# Antibody Fv mutants against CowN

The target is the N(2)-fixation sustaining protein CowN from Dechloromonas aromatica.

Target sequence: MPQDCACRKTDRYVSFQDIDCTGNARRLMEHLDRQLSIPGRSTAFWEYFAKKRAGSAAAKPDDLFLIHSNINQFREFFEQWNDSDALSLLLQIEEECC

Starting Fv, numbered sequentially along each chain: VH: QVQLQESGPGLVKPSETLSLTCTVSGFTVSRHSNHWVRQAPGKGLEWLGVILVKGRTTYNTPFTSRLTISVDTSKNQFSLKLSSVTAADTAVYYCARGKQLALDHWGQGTLVTVSS VL: EIVLTQSPDFQSVTPKEKVTITCRASQSVFNVLHWYQQKPDQSPKLLIKHASTLESGIPSRFSGSGSGTDFTLTINSLEAEDAATYYCQQQYSSPRTFGQGTKLEIK

Modelled complex:
Amino acid sequence: MPQDCACRKTDRYVSFQDIDCTGNARRLMEHLDRQLSIPGRSTAFWEYFAKKRAGSAAAKPDDLFLIHSNINQFREFFEQWNDSDALSLLLQIEEECC
Amino acid sequence: QVQLQESGPGLVKPSETLSLTCTVSGFTVSRHSNHWVRQAPGKGLEWLGVILVKGRTTYNTPFTSRLTISVDTSKNQFSLKLSSVTAADTAVYYCARGKQLALDHWGQGTLVTVSS
Amino acid sequence: EIVLTQSPDFQSVTPKEKVTITCRASQSVFNVLHWYQQKPDQSPKLLIKHASTLESGIPSRFSGSGSGTDFTLTINSLEAEDAATYYCQQQYSSPRTFGQGTKLEIK
């Protein structure tokens, strides 16, 4: 079972530490969405991921949890499409928020 | 106001363990990655390793068997232990804070000499 | 391991001239490349992060450019206080590595 609960607890400190884990996770998802909007860049995995992200009526997983759980898929995807800003942000999230 | 300061013995005998502590202020040690970097006299910077926010460590390849980096959150400190030292380990040792994947604040450095 | 090779190793420069230092990575580090300045007997100081972002408090005469494998630090009107050794560093992959350094002296 992945260790991911601590990543979700950083938003209370954003104003003191200037690290915005919740905001960085949202920005990474925006990078993903922009890339996926380009024809030919989505795959079966990303379609499955979209369903996980939508969640169920009872529970929607947060962005940080989804990113942490799929780090390698995000890295490989952003490397494939040469999205340097997304890769930098992914590495920051891994180092500072997880 | 962010500050890091290295402390520890300046002289270590060969084959013994070099032990340094970095005391930090202006930030919480467990909320950032924290790095050790050294510089032999007259030489360039050599990255030694990092301890990440959740305590995972990564060490430079030549040091994987000899280096331990740890954190003490109650004292707001992180530490370096380097075992089995030789004269080649003589250097100025720096601690540095990681932020956004860069080393944005550094300690003053402490010279450690390995000599009999 | 990603090797960073700086050029030149050493340069003697007249004040107010433009200085260019390069850093070449043995494989892509995308934009996760940083520049540090180290004056004699001092700790390194962060100048540029992520190839081109100027750190707060650093004079605007410093700039950085590049991505992938080829990076440049530029000082657009050298000041006497810029005499120092400059290092590039990548943090894209472990181990993190530094370039060998470029020493600038003022004529």

All structures and binding effects here are inferred by computation, not measured.

1. The mutant has serine in place of light-chain Phe30, which lies against target Glu79, Asn82, Ser84 and Leu87, and lysine in place of light-chain Arg96, which salt-bridges target Glu95. The calculation probably disfavors it, so the starting design remains the baseline. Lysine keeps the bridge, while serine only hydrogen-bonds to target Ser84. Lost aromatic packing is the likelier cost.

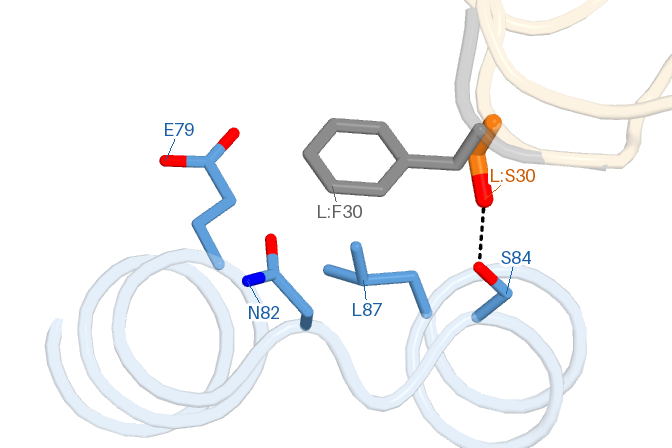
Serine (orange) in place of light-chain Phe30 (gray), with target Glu79, Asn82, Ser84 and Leu87 (blue). Each close-up shows one of several predicted models, with close polar atoms joined by dashes; the text goes by what most predictions agree on, which may be fewer bonds.

2. Glutamine goes in place of heavy-chain Leu101, which touches target Ser88, Leu91, Gln92 and Glu95, and arginine in place of light-chain Asn31, which touches target Ser84 and hydrogen-bonds to Asp85. Predicted stability is about unchanged. Glutamine hydrogen-bonds to target Glu95 and arginine salt-bridges Asp85, but lost contacts with target Ser88 may cancel these gains.

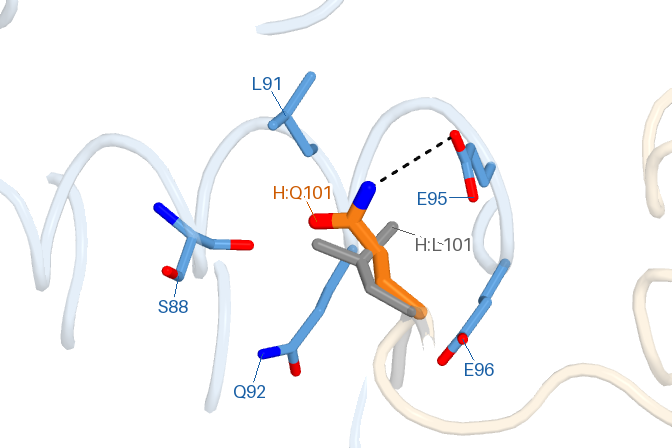
Glutamine in place of heavy-chain Leu101, with target Ser88, Leu91, Gln92 and Glu95.

3. Threonine in place of heavy-chain Gln100, which contacts target Gln92 and Glu96, accompanies glutamate in place of light-chain Asn31, the partner of target Asp85. The pair is predicted to destabilize the complex. Threonine preserves the old contacts, whereas glutamate brings negative charge beside target Asp85, suggesting repulsion.

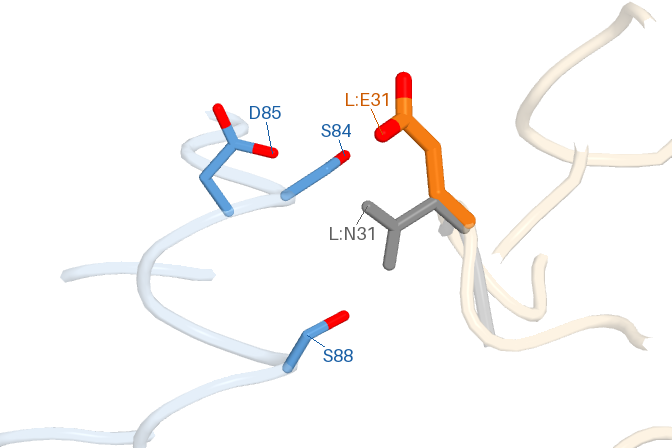
Glutamate in place of light-chain Asn31, with target Ser84, Asp85 and Ser88.

4. This mutant carries tryptophan in place of heavy-chain His32, which touches target Ile19, and histidine in place of light-chain Tyr92, which hydrogen-bonds to target Glu79 and touches Leu91. The calculation has no clear preference. Tryptophan adds target Gln17, while histidine keeps target Glu79 but loses Leu91, possibly an even trade.

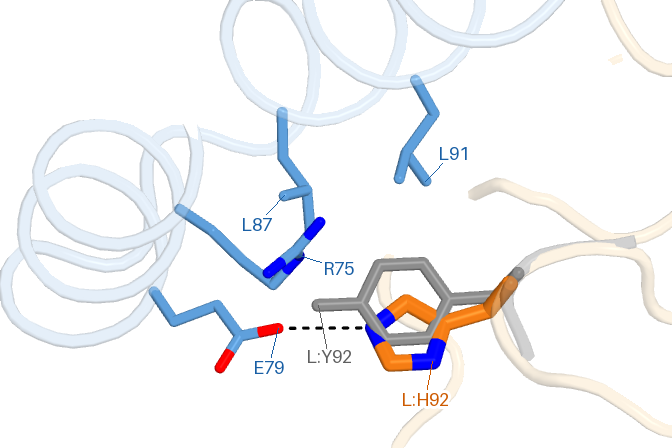
Histidine in place of light-chain Tyr92, with target Arg75, Glu79, Leu87 and Leu91.

5. Phenylalanine goes in place of heavy-chain Lys99, which salt-bridges target Asp18, and methionine in place of light-chain Phe30, which covers the patch around target Leu87. The calculation disfavors the mutant. The new ring meets target Gln17 and Ile19 without the bridge, methionine retains only target Leu87, and light-chain Asn31 loses its contacts. Either replacement could be responsible.

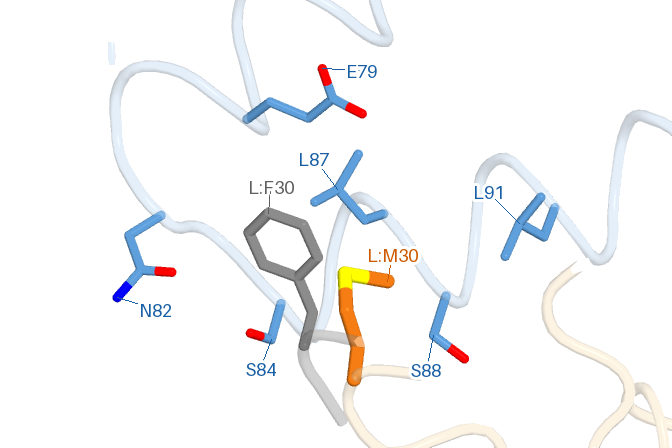
Methionine in place of light-chain Phe30, with target Glu79, Asn82, Ser84 and Leu87.

6. The replacements are alanine in place of heavy-chain Ser33, which grazes target Glu95, and phenylalanine in place of heavy-chain Val53, which rests on target Glu96. Destabilization is predicted, with some doubt. The ring reaches target Thr10 and Glu95 through Cys98, but the antibody shifts, perhaps to accommodate its bulk.

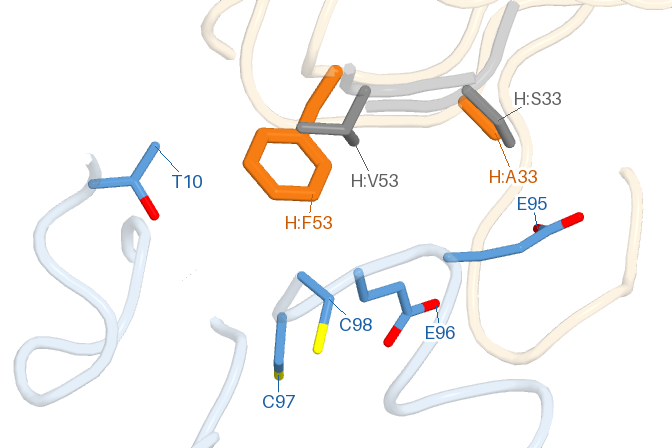
Alanine and phenylalanine in place of heavy-chain Ser33 and Val53, with target Thr10 and Glu95 through Cys98.

7. Alanine in place of heavy-chain Ser33, beside target Glu95, now stands alone. It is slightly favored by the calculation and enters the baseline. Alanine also only grazes that glutamate, so contacts do not explain the gain. The comparison points to phenylalanine as the previous mutant's likely liability.

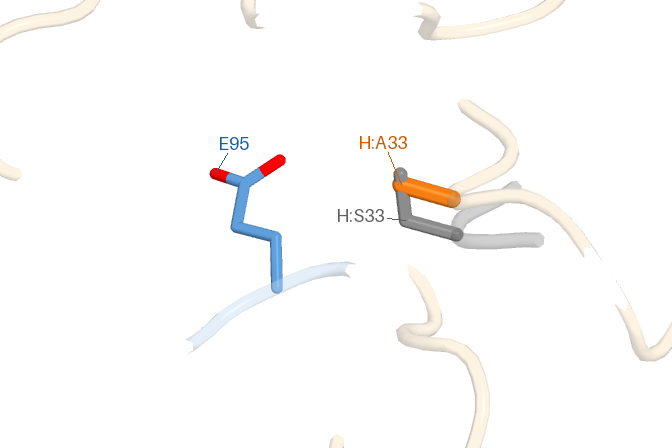
Alanine in place of heavy-chain Ser33, with target Glu95.

8. Glutamate in place of heavy-chain Arg31, which touches target Ser15, joins leucine in place of heavy-chain Lys54, which touches target Cys98. The complex is predicted to be about as stable as the baseline. Glutamate salt-bridges target Arg12 and hydrogen-bonds to Ser15, and leucine adds target Cys7 and Arg8. These contacts near the target's ends may be too mobile to contribute much.

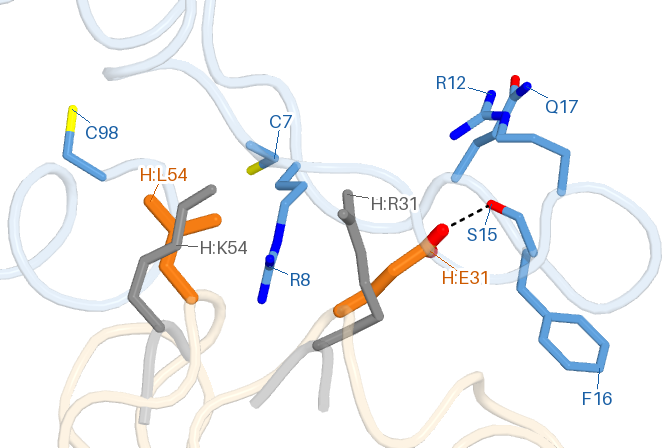
Glutamate and leucine in place of heavy-chain Arg31 and Lys54, with target Cys7, Arg8, Arg12, Ser15 and Cys98.

9. Serine goes in place of heavy-chain Arg31, the neighbor of target Ser15. The calculation neither favors nor disfavors it. Serine touches target Val14 instead, suggesting that a long, charged side chain is dispensable here in this baseline.

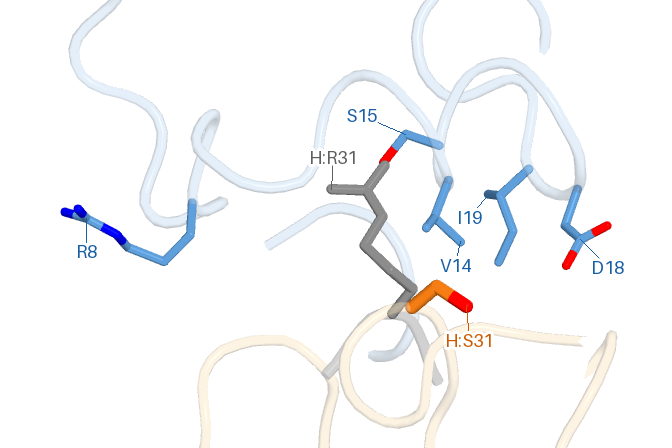
Serine in place of heavy-chain Arg31, with target Val14, Ser15 and Asp18.

10. The mutant has asparagine in place of heavy-chain Leu52, which lies against target Glu95. Computed stability hardly moves. The antibody shifts, and asparagine hydrogen-bonds to the backbone of target Glu95 and Cys98. Packing lost at heavy-chain Val53 and Lys54 may offset those bonds.

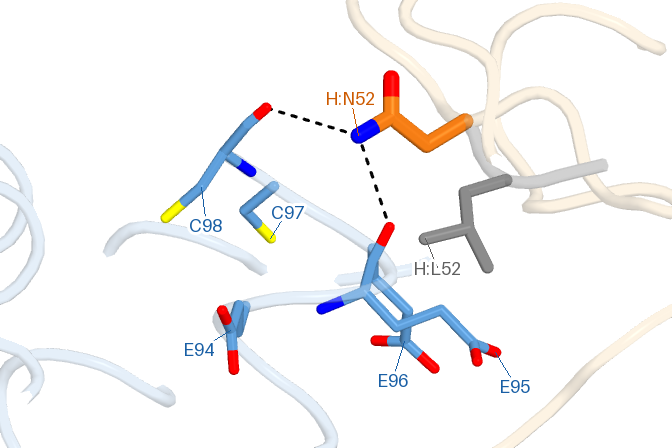
Asparagine in place of heavy-chain Leu52, with target Glu94 through Cys98.

11. Serine in place of heavy-chain Thr28, which brushes target Ser15, accompanies lysine in place of light-chain Asn31, which hydrogen-bonds to target Asp85. Together they are predicted to destabilize the complex slightly. Serine has no lasting contact, and lysine touches target Ser84 without bridging to Asp85. The missing hydrogen bond and reduced packing by light-chain Phe30 may account for the cost.

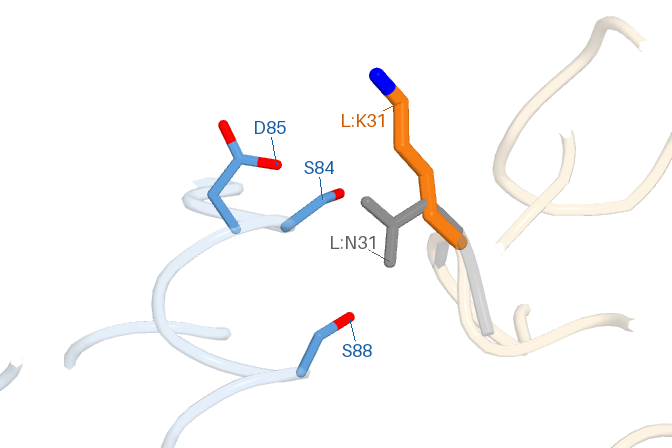
Lysine in place of light-chain Asn31, with target Ser84, Asp85 and Ser88.

12. Tryptophan goes in place of heavy-chain Arg31, which contacts target Ser15. The calculation puts it level with the baseline. The indole lies against target Phe16 and Gln17, and the position again appears tolerant of very different chemistry.

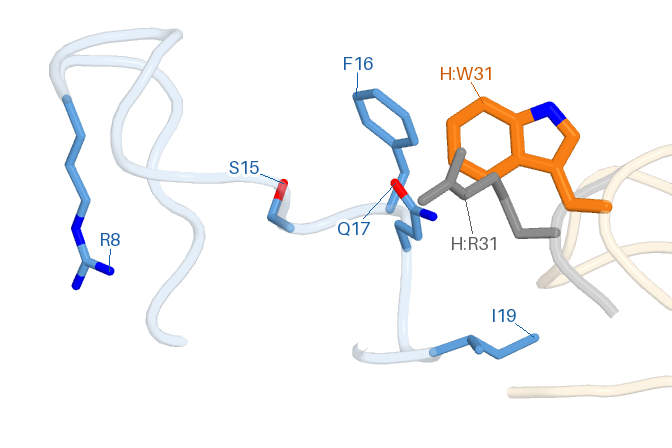
Tryptophan in place of heavy-chain Arg31, with target Ser15, Phe16 and Gln17.

13. This mutant carries tyrosine in place of heavy-chain His32, now just brushing target Asp18, and serine in place of heavy-chain Val53, which touches target Glu96 and shares a backbone hydrogen bond with Glu95. No clear change in stability is predicted. Tyrosine hydrogen-bonds to target Asp18 and touches Ile19. Serine bonds to the target Glu95 backbone but gives up valine's packing, perhaps balancing the gain.

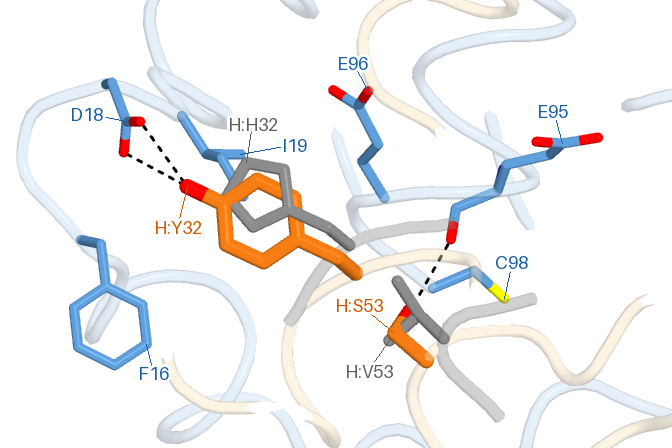
Tyrosine and serine in place of heavy-chain His32 and Val53, with target Asp18, Ile19, Glu95 and Glu96.

14. Histidine goes in place of heavy-chain Val53, next to target Glu95 and Glu96. The calculation is essentially indifferent. Histidine hydrogen-bonds to the backbone of target Glu96 and Cys98, but heavy-chain Lys54 approaches target Lys9, where like charges may counter any benefit.

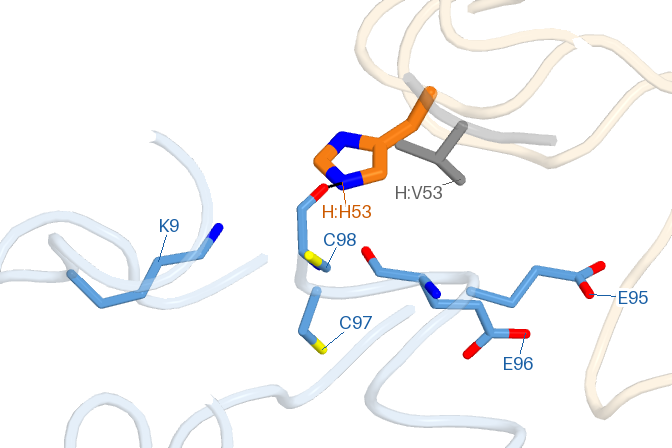
Histidine in place of heavy-chain Val53, with target Lys9 and Glu95 through Cys98.

15. The replacements are proline in place of heavy-chain Thr28, which grazes target Ser15, and lysine in place of heavy-chain Leu52, which rests on target Glu95. They are predicted to stabilize the complex, and both enter the baseline. The antibody shifts, proline meets target Tyr13 and Phe16, and lysine salt-bridges target Glu94 while still touching Glu95. Heavy-chain Arg31 also bridges to target Asp18. Proline suits aromatic faces and lysine suits an acidic stretch, so either or both may contribute.

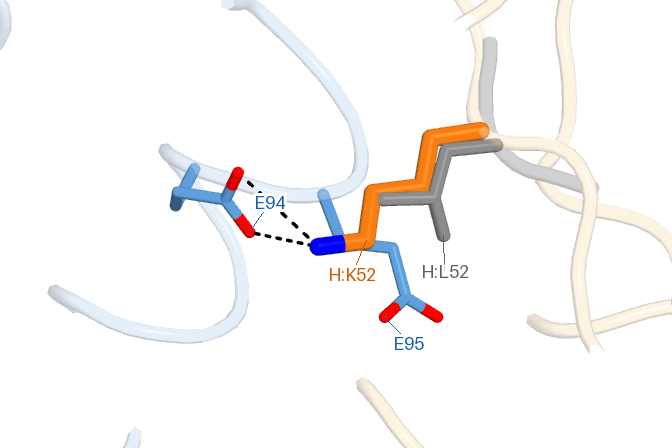
Lysine in place of heavy-chain Leu52, with target Glu94 and Glu95.

16. Alanine in place of heavy-chain Lys54, which touches target Cys97 and Cys98, joins tyrosine in place of heavy-chain Lys99, now only brushing target Glu96. The calculation favors this mutant, which becomes the baseline. Alanine makes no persistent contact, while tyrosine and heavy-chain His32 both settle against target Ile19. Covering that hydrophobic side chain and shedding two lysines without salt bridges could each help, but their effects are not separated.

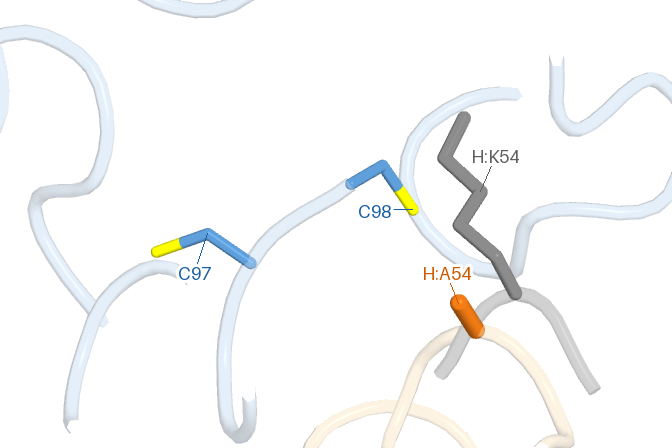
Alanine in place of heavy-chain Lys54, with target Cys97 and Cys98.

17. Aspartate goes in place of heavy-chain His32, which touches target Ile19, and lysine in place of heavy-chain Ala33, now resting on target Glu95. The calculation strongly disfavors the pair, and the baseline stands. Lysine salt-bridges target Glu96, but aspartate finds no regular partner, the antibody shifts, and heavy-chain Pro28 leaves target Tyr13 and Phe16. The lost packing plausibly outweighs the new bridge.

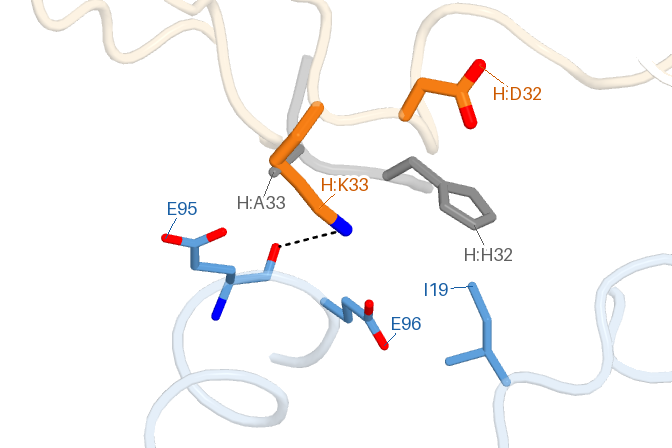
Aspartate and lysine in place of heavy-chain His32 and Ala33, with target Ile19, Glu95 and Glu96.

The best design is mutant 16, which carries heavy-chain Pro28, Ala33, Lys52, Ala54 and Tyr99 with an unchanged light chain. The calculation strongly favors it over the start and models its interface confidently.

Final Fv: VH: QVQLQESGPGLVKPSETLSLTCTVSGFPVSRHANHWVRQAPGKGLEWLGVIKVAGRTTYNTPFTSRLTISVDTSKNQFSLKLSSVTAADTAVYYCARGYQLALDHWGQGTLVTVSS VL: EIVLTQSPDFQSVTPKEKVTITCRASQSVFNVLHWYQQKPDQSPKLLIKHASTLESGIPSRFSGSGSGTDFTLTINSLEAEDAATYYCQQQYSSPRTFGQGTKLEIK

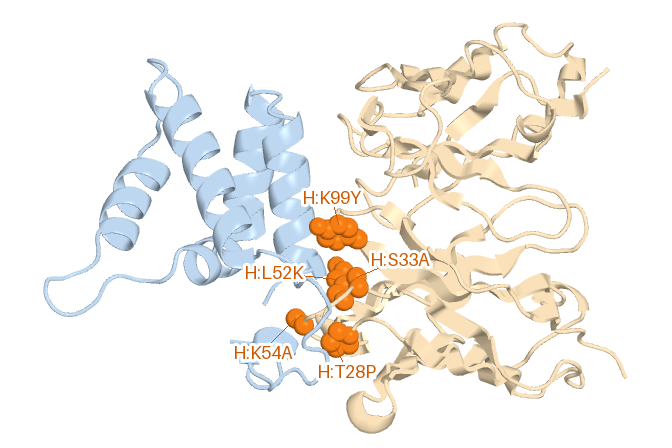
The final complex, with the target pale blue, the antibody pale orange and the replaced side chains as orange spheres.

Against CowN, the predictions favor positive charge facing target Glu94 and Glu95, supplied by heavy-chain Lys52 and Arg56 and light-chain Arg96. They also favor rings against the target's N-terminal loop: heavy-chain Pro28 on target Tyr13 and Phe16, and heavy-chain His32 and Tyr99 on target Ile19. Small side chains appear to suit heavy-chain positions 33 and 54, though only the former is tested alone.

Along the target's helical surface, the favored design keeps the hydrophobic packing of heavy-chain Leu101 and light-chain Phe30 and Tyr92, with neutral light-chain Asn31 hydrogen-bonding to target Asp85.

On the evidence of paired replacements, the predictions argue against losing the light-chain Phe30 ring, placing an acid beside target Asp85, putting phenylalanine at heavy-chain position 53, or combining heavy-chain Asp32 and Lys33. Added contacts often bring no predicted gain, particularly when existing ones are lost.